Nanobody edits against an archaeal Roadblock/LAMTOR2 domain-containing protein

Target sequence: MVSRENIDSVRESMDSFLKSIFGNSLMLWVLVTREGYEVLGNSNNDVLYKQVMSATMSYIYVTAHKSLKRFLGNVHVYSVVVNIRHSDKDYSAVVMFHPLFFLVMMFEREALCKFTENEKEIERALSSHVGRLFTKK

Starting nanobody: QVQLQESGGGLVQAGGSLRLSCAASGSIDRFAYFGWYRQAPGKQRELVAVITDGETLYADSVKGRFTISRDNAKNTVYLQMDSLRPEDTAVYYCNAQESGYYGEAYWGQGTQVTVSS

Folding the sequences together gives this model.
């Protein structure tokens, strides 16, 4: 009841921002715990698809981060990109780090350059929108 | 190395209240956040509430009915559940996330909440 619009407003704002970058190429986005449990995501009705991608990309990030730390020492993995061919179409799945929640996205592969060109802006938007989810105690 | 133990679950009539507790075996100061999640039979585990040092987040389905809180002196996190509904029936899990890039996540074993109509 308190701040009823808060989660829906943040969802709409994040959705609009990501669509301004990726347009119709954007298939899904979701904020997740380190284990891949959804905190907030786009209103896409394919819940299973979001769940599978969330769990998979979170696992990939954690595994990559641990392995690279072991090899390189002090390292910060800010994102991981996985390029996928499925049913003769190409997609990119991305996981971006945030101290509280990961951002997982999937979009048509043609839009990967838009991700790389706008990565810093997306990171800043991620931090801003995560902060808006919380209410002062 | 930290263990989380949930308690306070049980059977309650619709409209009733329960208070869940999550006791940590050590200091809770090093954690970035604590959360409560729930899982009904045949469904995915879903977020209920998260608390940081000074902020809270609630799932839309529980806003206004549930309150998450913490007592650092007792190393305990609570979930006060009011106006319970049959759809709140689930196993409730406490979760804690260590601060930092390499922080580990910890989960309790869960406590059953059953809300009868």
């Amino acid at each position: 009841m308190v701040s009823r619009e808060n989660i829906d407003s943040v969802r709409e704002s994040m959705d609009s921002f990501l669509k301004s970058i990726f347009g119709n190429s954007l298939m899904l986005w979701v904020l997740v715990t380190r284990e891949g449990y959804e905190v907030l995501g786009n209103s896409n009705n394919d819940v299973l698809y979001k769940q599978v991608m969330s769990a998979t990309m979170s696992y990939i990030y954690v595994t990559a981060h641990k392995s690279l730390k072991r090899f390189l020492g002090n390292v910060h993995v800010y994102s991981v990109v996985v390029n996928i061919r499925h049913s003769d179409k190409d997609y990119s799945a991305v996981v971006m780090f945030h101290p509280l929640f990961f951002l997982v996205m999937m979009f048509e592969r043609e839009a990967l350059c838009k991700f790389t060109e706008n990565e810093k802006e997306i990171e800043r938007a991620l931090s801003s929108h995560v902060g808006r989810l919380f209410t002062k105690k | 190395q930290v263990q989380l133990q949930e308690s306070g679950g049980g059977l309650v009539q619709a409209g009733g209240s329960l208070r869940l507790s999550c006791a940590a075996s050590g200091s809770i100061d090093r954690f970035a956040y604590f959360g409560w999640y729930r899982q009904a039979p045949g469904k995915q585990r879903e977020l209920v509430a998260v608390i940081t040092d000074g902020e809270t987040l609630y799932a839309d389905s529980v806003k206004g009915r549930f309150t998450i809180s913490r007592d650092n002196a007792k190393n305990t996190v609570y979930l006060q559940m009011d106006s319970l509904r049959p759809e709140d029936t689930a196993v409730y899990y406490c979760n804690a996330q260590e601060s930092g890039y390499y922080g580990e996540a910890y989960w309790g074993q869960g406590t059953q909440v059953t809300v009868s109509s």

The starting nanobody's CDR2 lies along target residues L133 to K137, with CDR1 against target L100 and F101. CDR3 reaches target R34, H65, H76 and F97, while the framework meets target T33, Y37, V39 and Q51. Numbering is sequential along each chain, with no antibody scheme.

Every structure and binding outcome here comes from prediction, and none has been measured. Each round edits the nanobody and compares it with the parent, the best design so far.

Round 1 is G103R in CDR3, and the bottom line is poorer predicted binding. The glycine only grazes target R34, and the arginine variant has no reliable pose. Added bulk, lost flexibility or repulsion from R34 could be responsible.

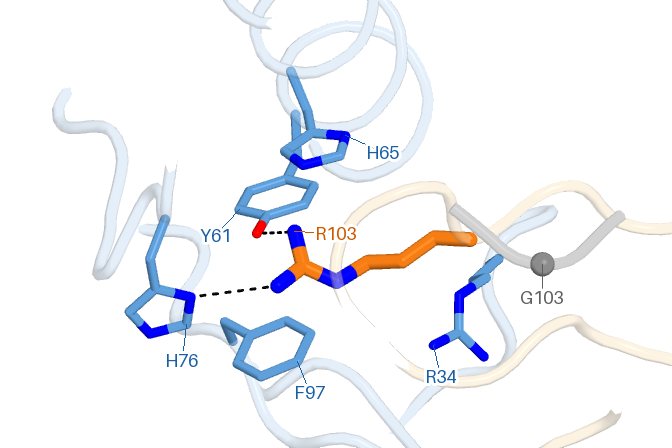
G103R with target R34, Y61, H65, H76 and F97; close-ups show the old side chain in gray, the new one in orange and target residues in blue. The close-ups each come from a single predicted structure, whose polar contacts are dashed; the description keeps to bonds found in a majority of the models.

Round 2, L57M in CDR2, is predicted to be neutral for binding, so the parent stays. Leucine rests on target F101, L133 and F134, and methionine keeps L133 and F134. Nanobody L47 leaves target V39, while nanobody Y101 reaches target H65. This greasy patch seems to accept either side chain.

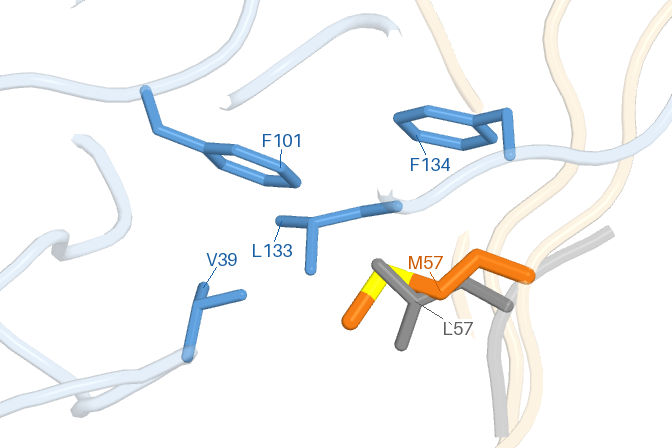
L57M with target V39, F101, L133 and F134.

Round 3 combines D29E, L57I and Q97E, and predicted affinity declines steeply from the parent. Beforehand, D29 in CDR1 has no steady contact, L57 sits on its hydrophobic patch and Q97 in CDR3 leans on target R34. The variant cannot be placed with confidence, and no single edit can be blamed.

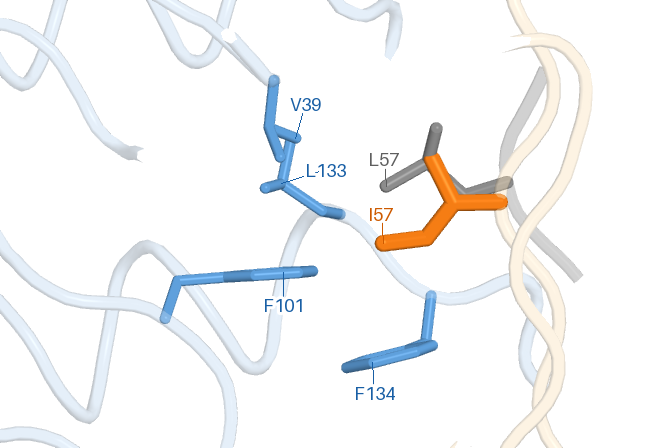
L57I with target V39, F101, L133 and F134.

Round 4 changes CDR2 with V50W, and the modelled hold on the target is looser. Valine sits against target F134, whereas tryptophan leaves the pose uncertain. Its large ring probably lacks room there.

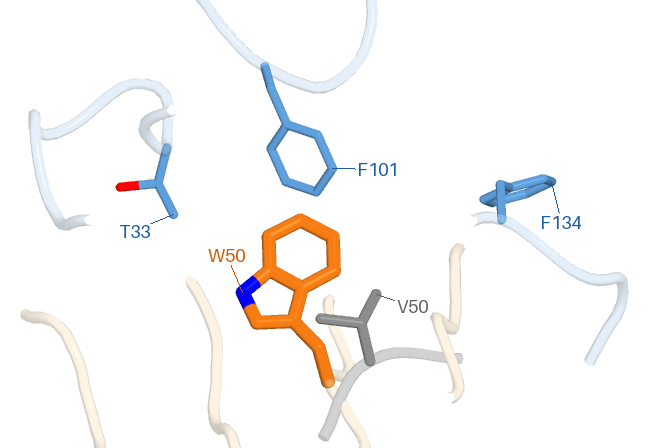
V50W with target T33, F101 and F134.

In round 5, variant A105S has higher predicted affinity and becomes the parent. The CDR3 alanine only brushes target E35. Serine hydrogen-bonds to E35 and rests against target R34, while nanobody W107 gains contact with target T33. A small hydroxyl plausibly suits this charged loop by supplying a partner with little added bulk.

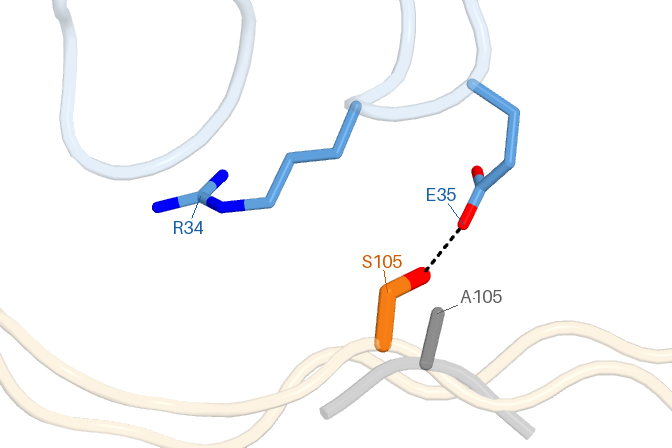
A105S with target R34 and E35.

For round 6, Y101N in CDR3, the bottom line is improved predicted binding, and the edit is carried forward. Tyrosine touches target H76 and F97, while asparagine keeps only F97. Nanobody Y102 now packs against and hydrogen-bonds to target H76, giving up target K69 and the V75 backbone. Nanobody Q97 also bonds to the target P99 backbone. The smaller residue may let its neighbors settle better.

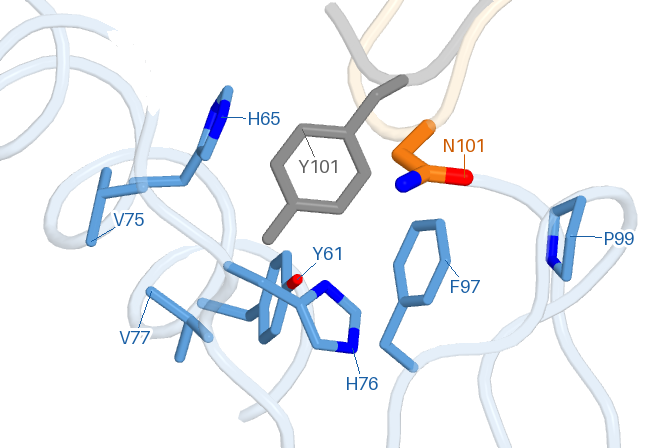
Y101N with target Y61, H65, V75, H76, V77, F97 and P99.

Round 7 brings together E55D, L57M and E104Y, which are predicted to be strongly beneficial and all enter the parent. In CDR2, E55 lies on target F134, T135 and K136. The shorter D55 drops T135 and hydrogen-bonds to the target K137 backbone, as nanobody G54 loses its own bond there. M57 trades target I7 for V39 and keeps F101, L133 and F134.

In CDR3, E104 merely skims target K66, whereas Y104 packs against target R34, E35 and V62. Nanobody N101 leaves target F97, and the backbones of N101 and S105 bond to target R34 and E35, respectively. The new ring is a plausible contributor, and L57M was neutral in an earlier parent, but the gain belongs to the combination.

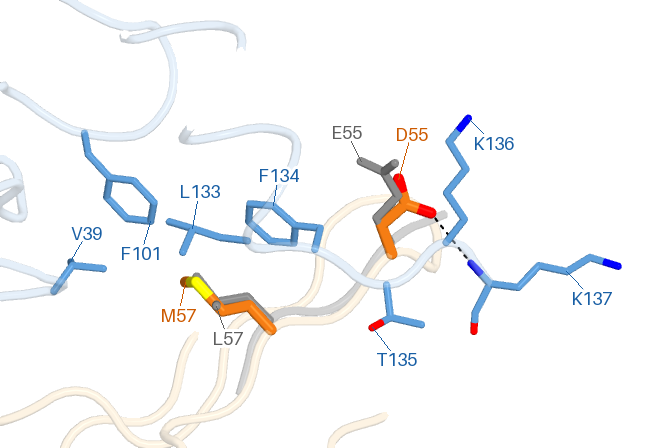
L57M and E55D with target V39, F101 and L133 to K137.

Round 8 is Y102N in CDR3, with a sharp decline in predicted affinity. Tyrosine lies against target Y61, H65, H76 and F97 and hydrogen-bonds to H76. Asparagine keeps Y61 and bonds to H65 but loses H76 and F97. Nanobody Q97 and N101 also lose their bonds to the target. New contacts elsewhere apparently cannot replace a broad ring among these aromatic residues.

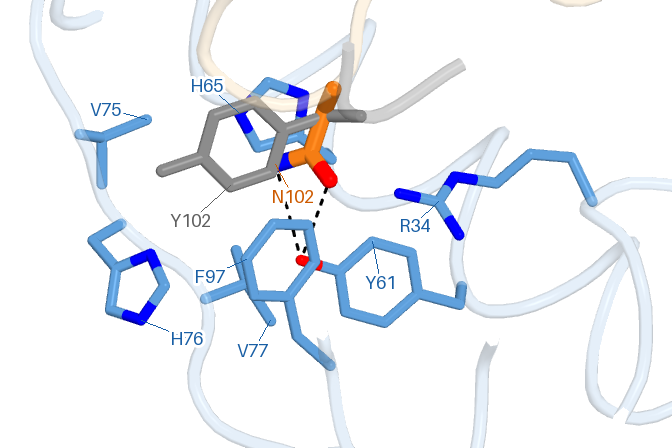
Y102N with target R34, Y61, H65, V75, H76, V77 and F97.

Round 9 changes CDR2 with G54S, and the modelled hold is much looser. Glycine barely meets target T135 and K137, and serine only grazes K137. Nanobody D55 loses its bond to the K137 backbone, and framework D60 loses contacts with target N6 and D8. The turn may need a backbone shape that glycine adopts most easily.

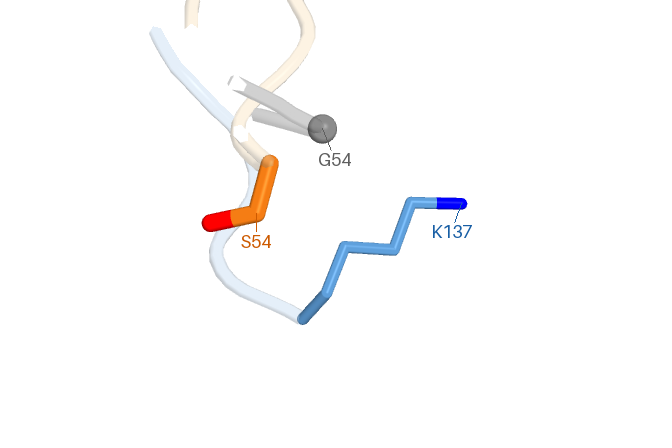
G54S with target K137.

In round 10, variant Y104D has far lower predicted affinity. The ring's packing on target R34, E35 and V62 gives way to a glancing contact with target K66, and nanobody N101 loses its bond to R34. Aspartate resembles the original glutamate in making little contact, which supports a role for the ring in round 7.

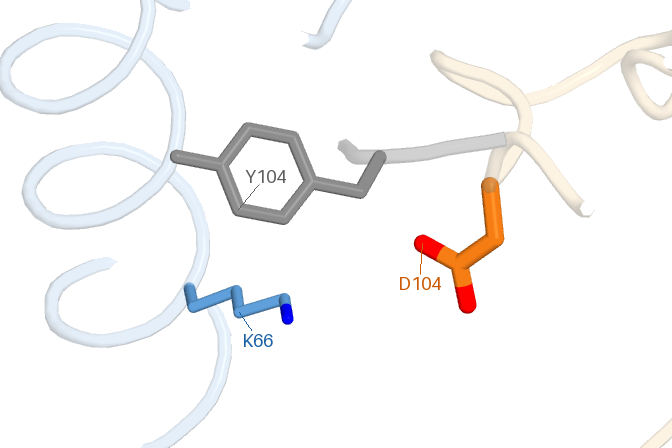
Y104D with target K66, the old binder laid onto the new pose.

Round 11 combines D55Y, Y102R and S105T, and the bottom line is much poorer predicted binding. The edits replace residues that bond to target K137, H76 and E35, respectively, and no dependable pose emerges. Losing the ring at 102 is a reasonable suspect after round 8, but the effects cannot be separated.

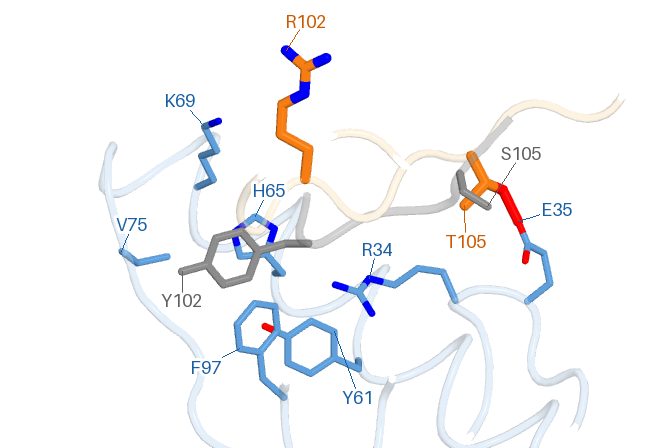
Y102R and S105T with target R34, E35, Y61, H65, K69, V75 and F97.

Round 12, G54D, is predicted to be highly detrimental. Glycine's light contact with target T135 and K137 gives way to an unresolved pose. An acid might seem suited to the nearby target lysines, but, as with serine, the turn appears to tolerate a side chain poorly.

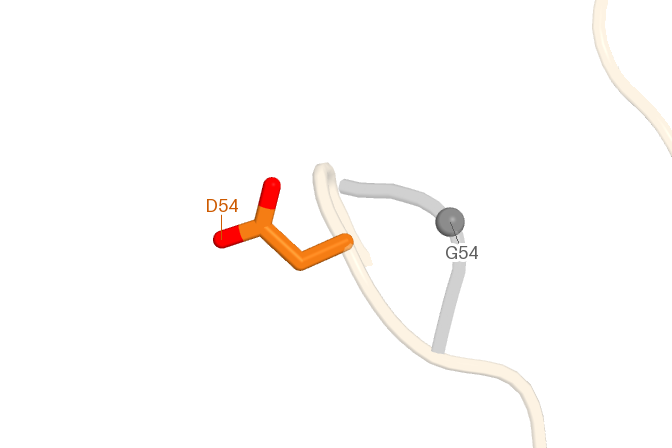
G54D, with no target residue close enough to be drawn.

Round 13 is T56I in CDR2, and predicted affinity falls far below the parent's. Both residues pair backbone to backbone with target T135, and isoleucine adds packing on target K137. However, nanobody D55 loses its bond to K137, and D60 loses contacts with target N6 and I7. Threonine's small, branched, polar side chain may help set the local shape.

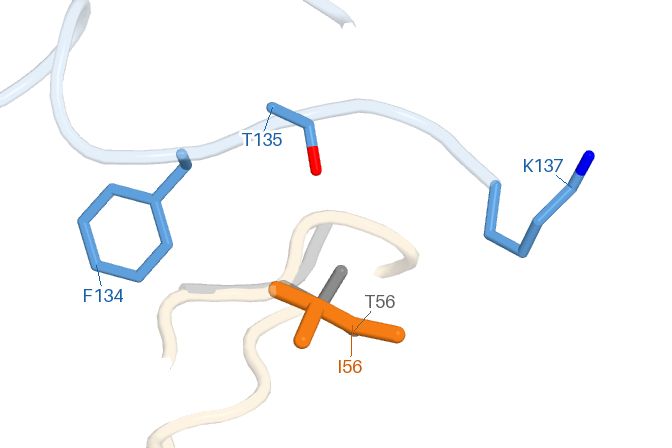
T56I with target F134, T135 and K137.

Round 14 changes CDR2 with D55S, and the modelled hold is about as tight as before, so the parent keeps D55. Serine stays on target F134 but loses K136 and the bond to the K137 backbone. Nanobody G54 regains its backbone bond to K137, which may compensate. A negative charge at 55 seems dispensable.

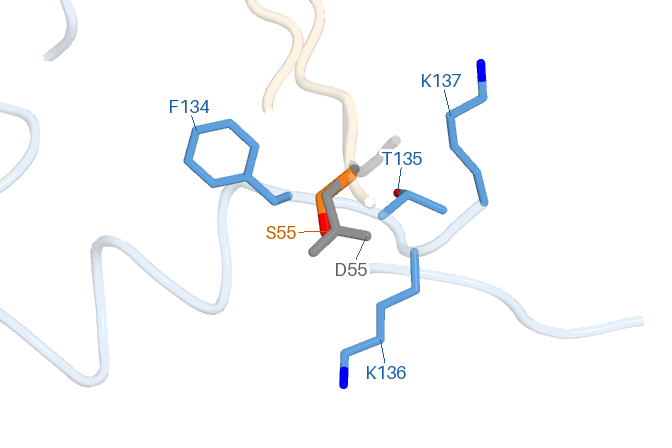
D55S with target F134, T135, K136 and K137.

In round 15, the variant carrying Y33W, Y58L and Y104D has far lower predicted affinity. In the parent, Y33 in CDR1 rests on target L100 and F101, Y58 in CDR2 grazes target I7, and Y104 covers target R34, E35 and V62. The variant has no trustworthy pose. Y104D is costly alone, so this says little about the other edits.

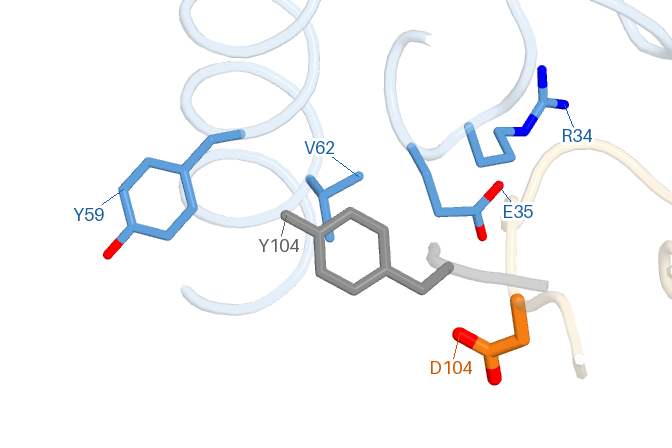
Y104D with target R34, E35, Y59 and V62, the variant laid onto the earlier design's pose.

For round 16, T56N, the bottom line is much poorer predicted binding. Backbone pairing with target T135 survives, but nanobody D55 loses its bond to target K137, D60 leaves target N6 and Q97 leaves target R34. Neither polar asparagine nor branched isoleucine replaces threonine, so both properties may matter. The contacts at 56 itself do not explain the drop.

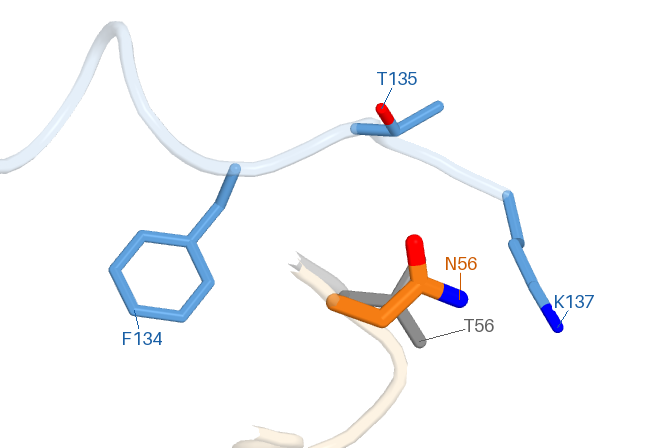
T56N with target F134, T135 and K137.

Round 17, Y102K, is predicted to be strongly detrimental. Lysine abandons the tyrosine's seat among target Y61, H65, H76 and F97, and only skims H65 and K69. Nanobody N101 picks up bonds to H65 and H76, evidently without making up the loss. As with asparagine, the missing ring is the likely cause.

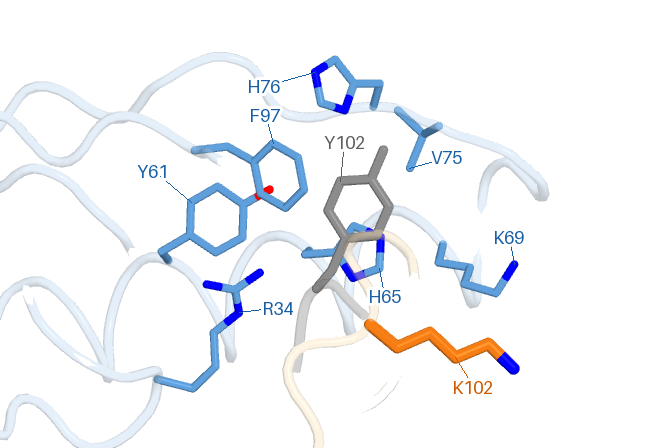
Y102K with target R34, Y61, H65, K69, V75, H76 and F97.

Round 18 is G54A, with a steep decline in predicted affinity. Alanine loses glycine's faint contact with target T135 and hardly reaches K137. Nanobody D55 again loses its bond to K137, and Q97 its bond to target P99. Even a methyl group is costly, suggesting that the turn needs glycine's flexibility or lack of bulk.

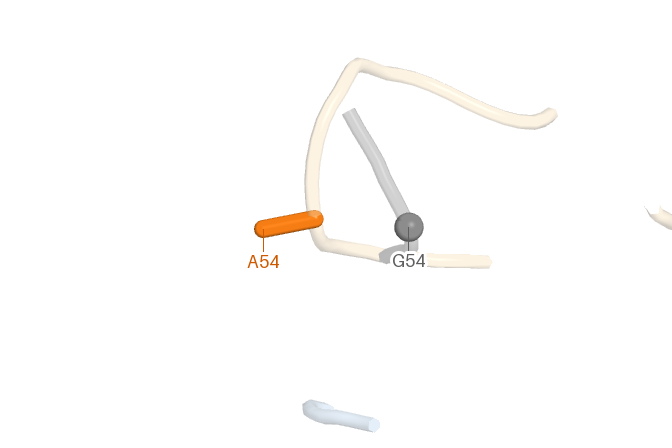
G54A, with no target residue close enough to be drawn.

The best design is the round 7 parent, carrying E55D, L57M, Y101N, E104Y and A105S. It has a confidently modelled interface and is predicted to bind far better than the start.

Final nanobody: QVQLQESGGGLVQAGGSLRLSCAASGSIDRFAYFGWYRQAPGKQRELVAVITDGDTMYADSVKGRFTISRDNAKNTVYLQMDSLRPEDTAVYYCNAQESGNYGYSYWGQGTQVTVSS

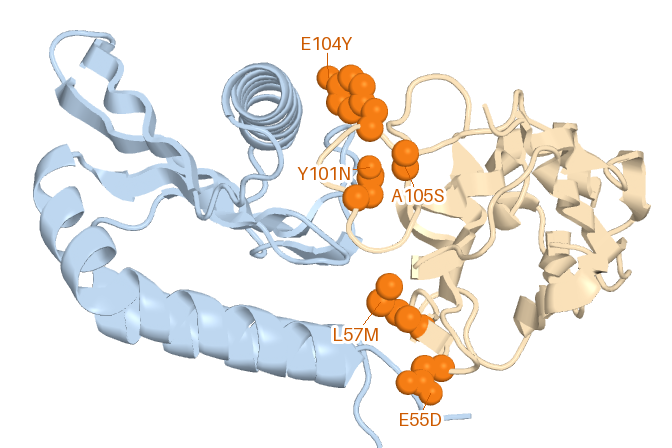
The whole final complex, with the target pale blue, the binder pale orange and side chains that differ from the start as orange spheres.

In CDR3, the predictions favor tyrosine at 102 against target Y61, H65, H76 and F97, and tyrosine at 104 over target R34, E35 and V62. They prefer the smaller asparagine to tyrosine at 101, and serine at 105 to bond with target E35. In CDR2, they favor G54 and T56 along the target's T135 to K137 stretch, a short polar residue such as aspartate or serine at 55, and leucine or methionine at 57 against target L133 and F134. Nanobody Y33 and the framework supply further contacts, though none is tested alone. The predictions argue against adding a side chain at 54, replacing T56, trading either CDR3 tyrosine for a short polar or charged residue, and introducing tryptophan at 50 or arginine at 103.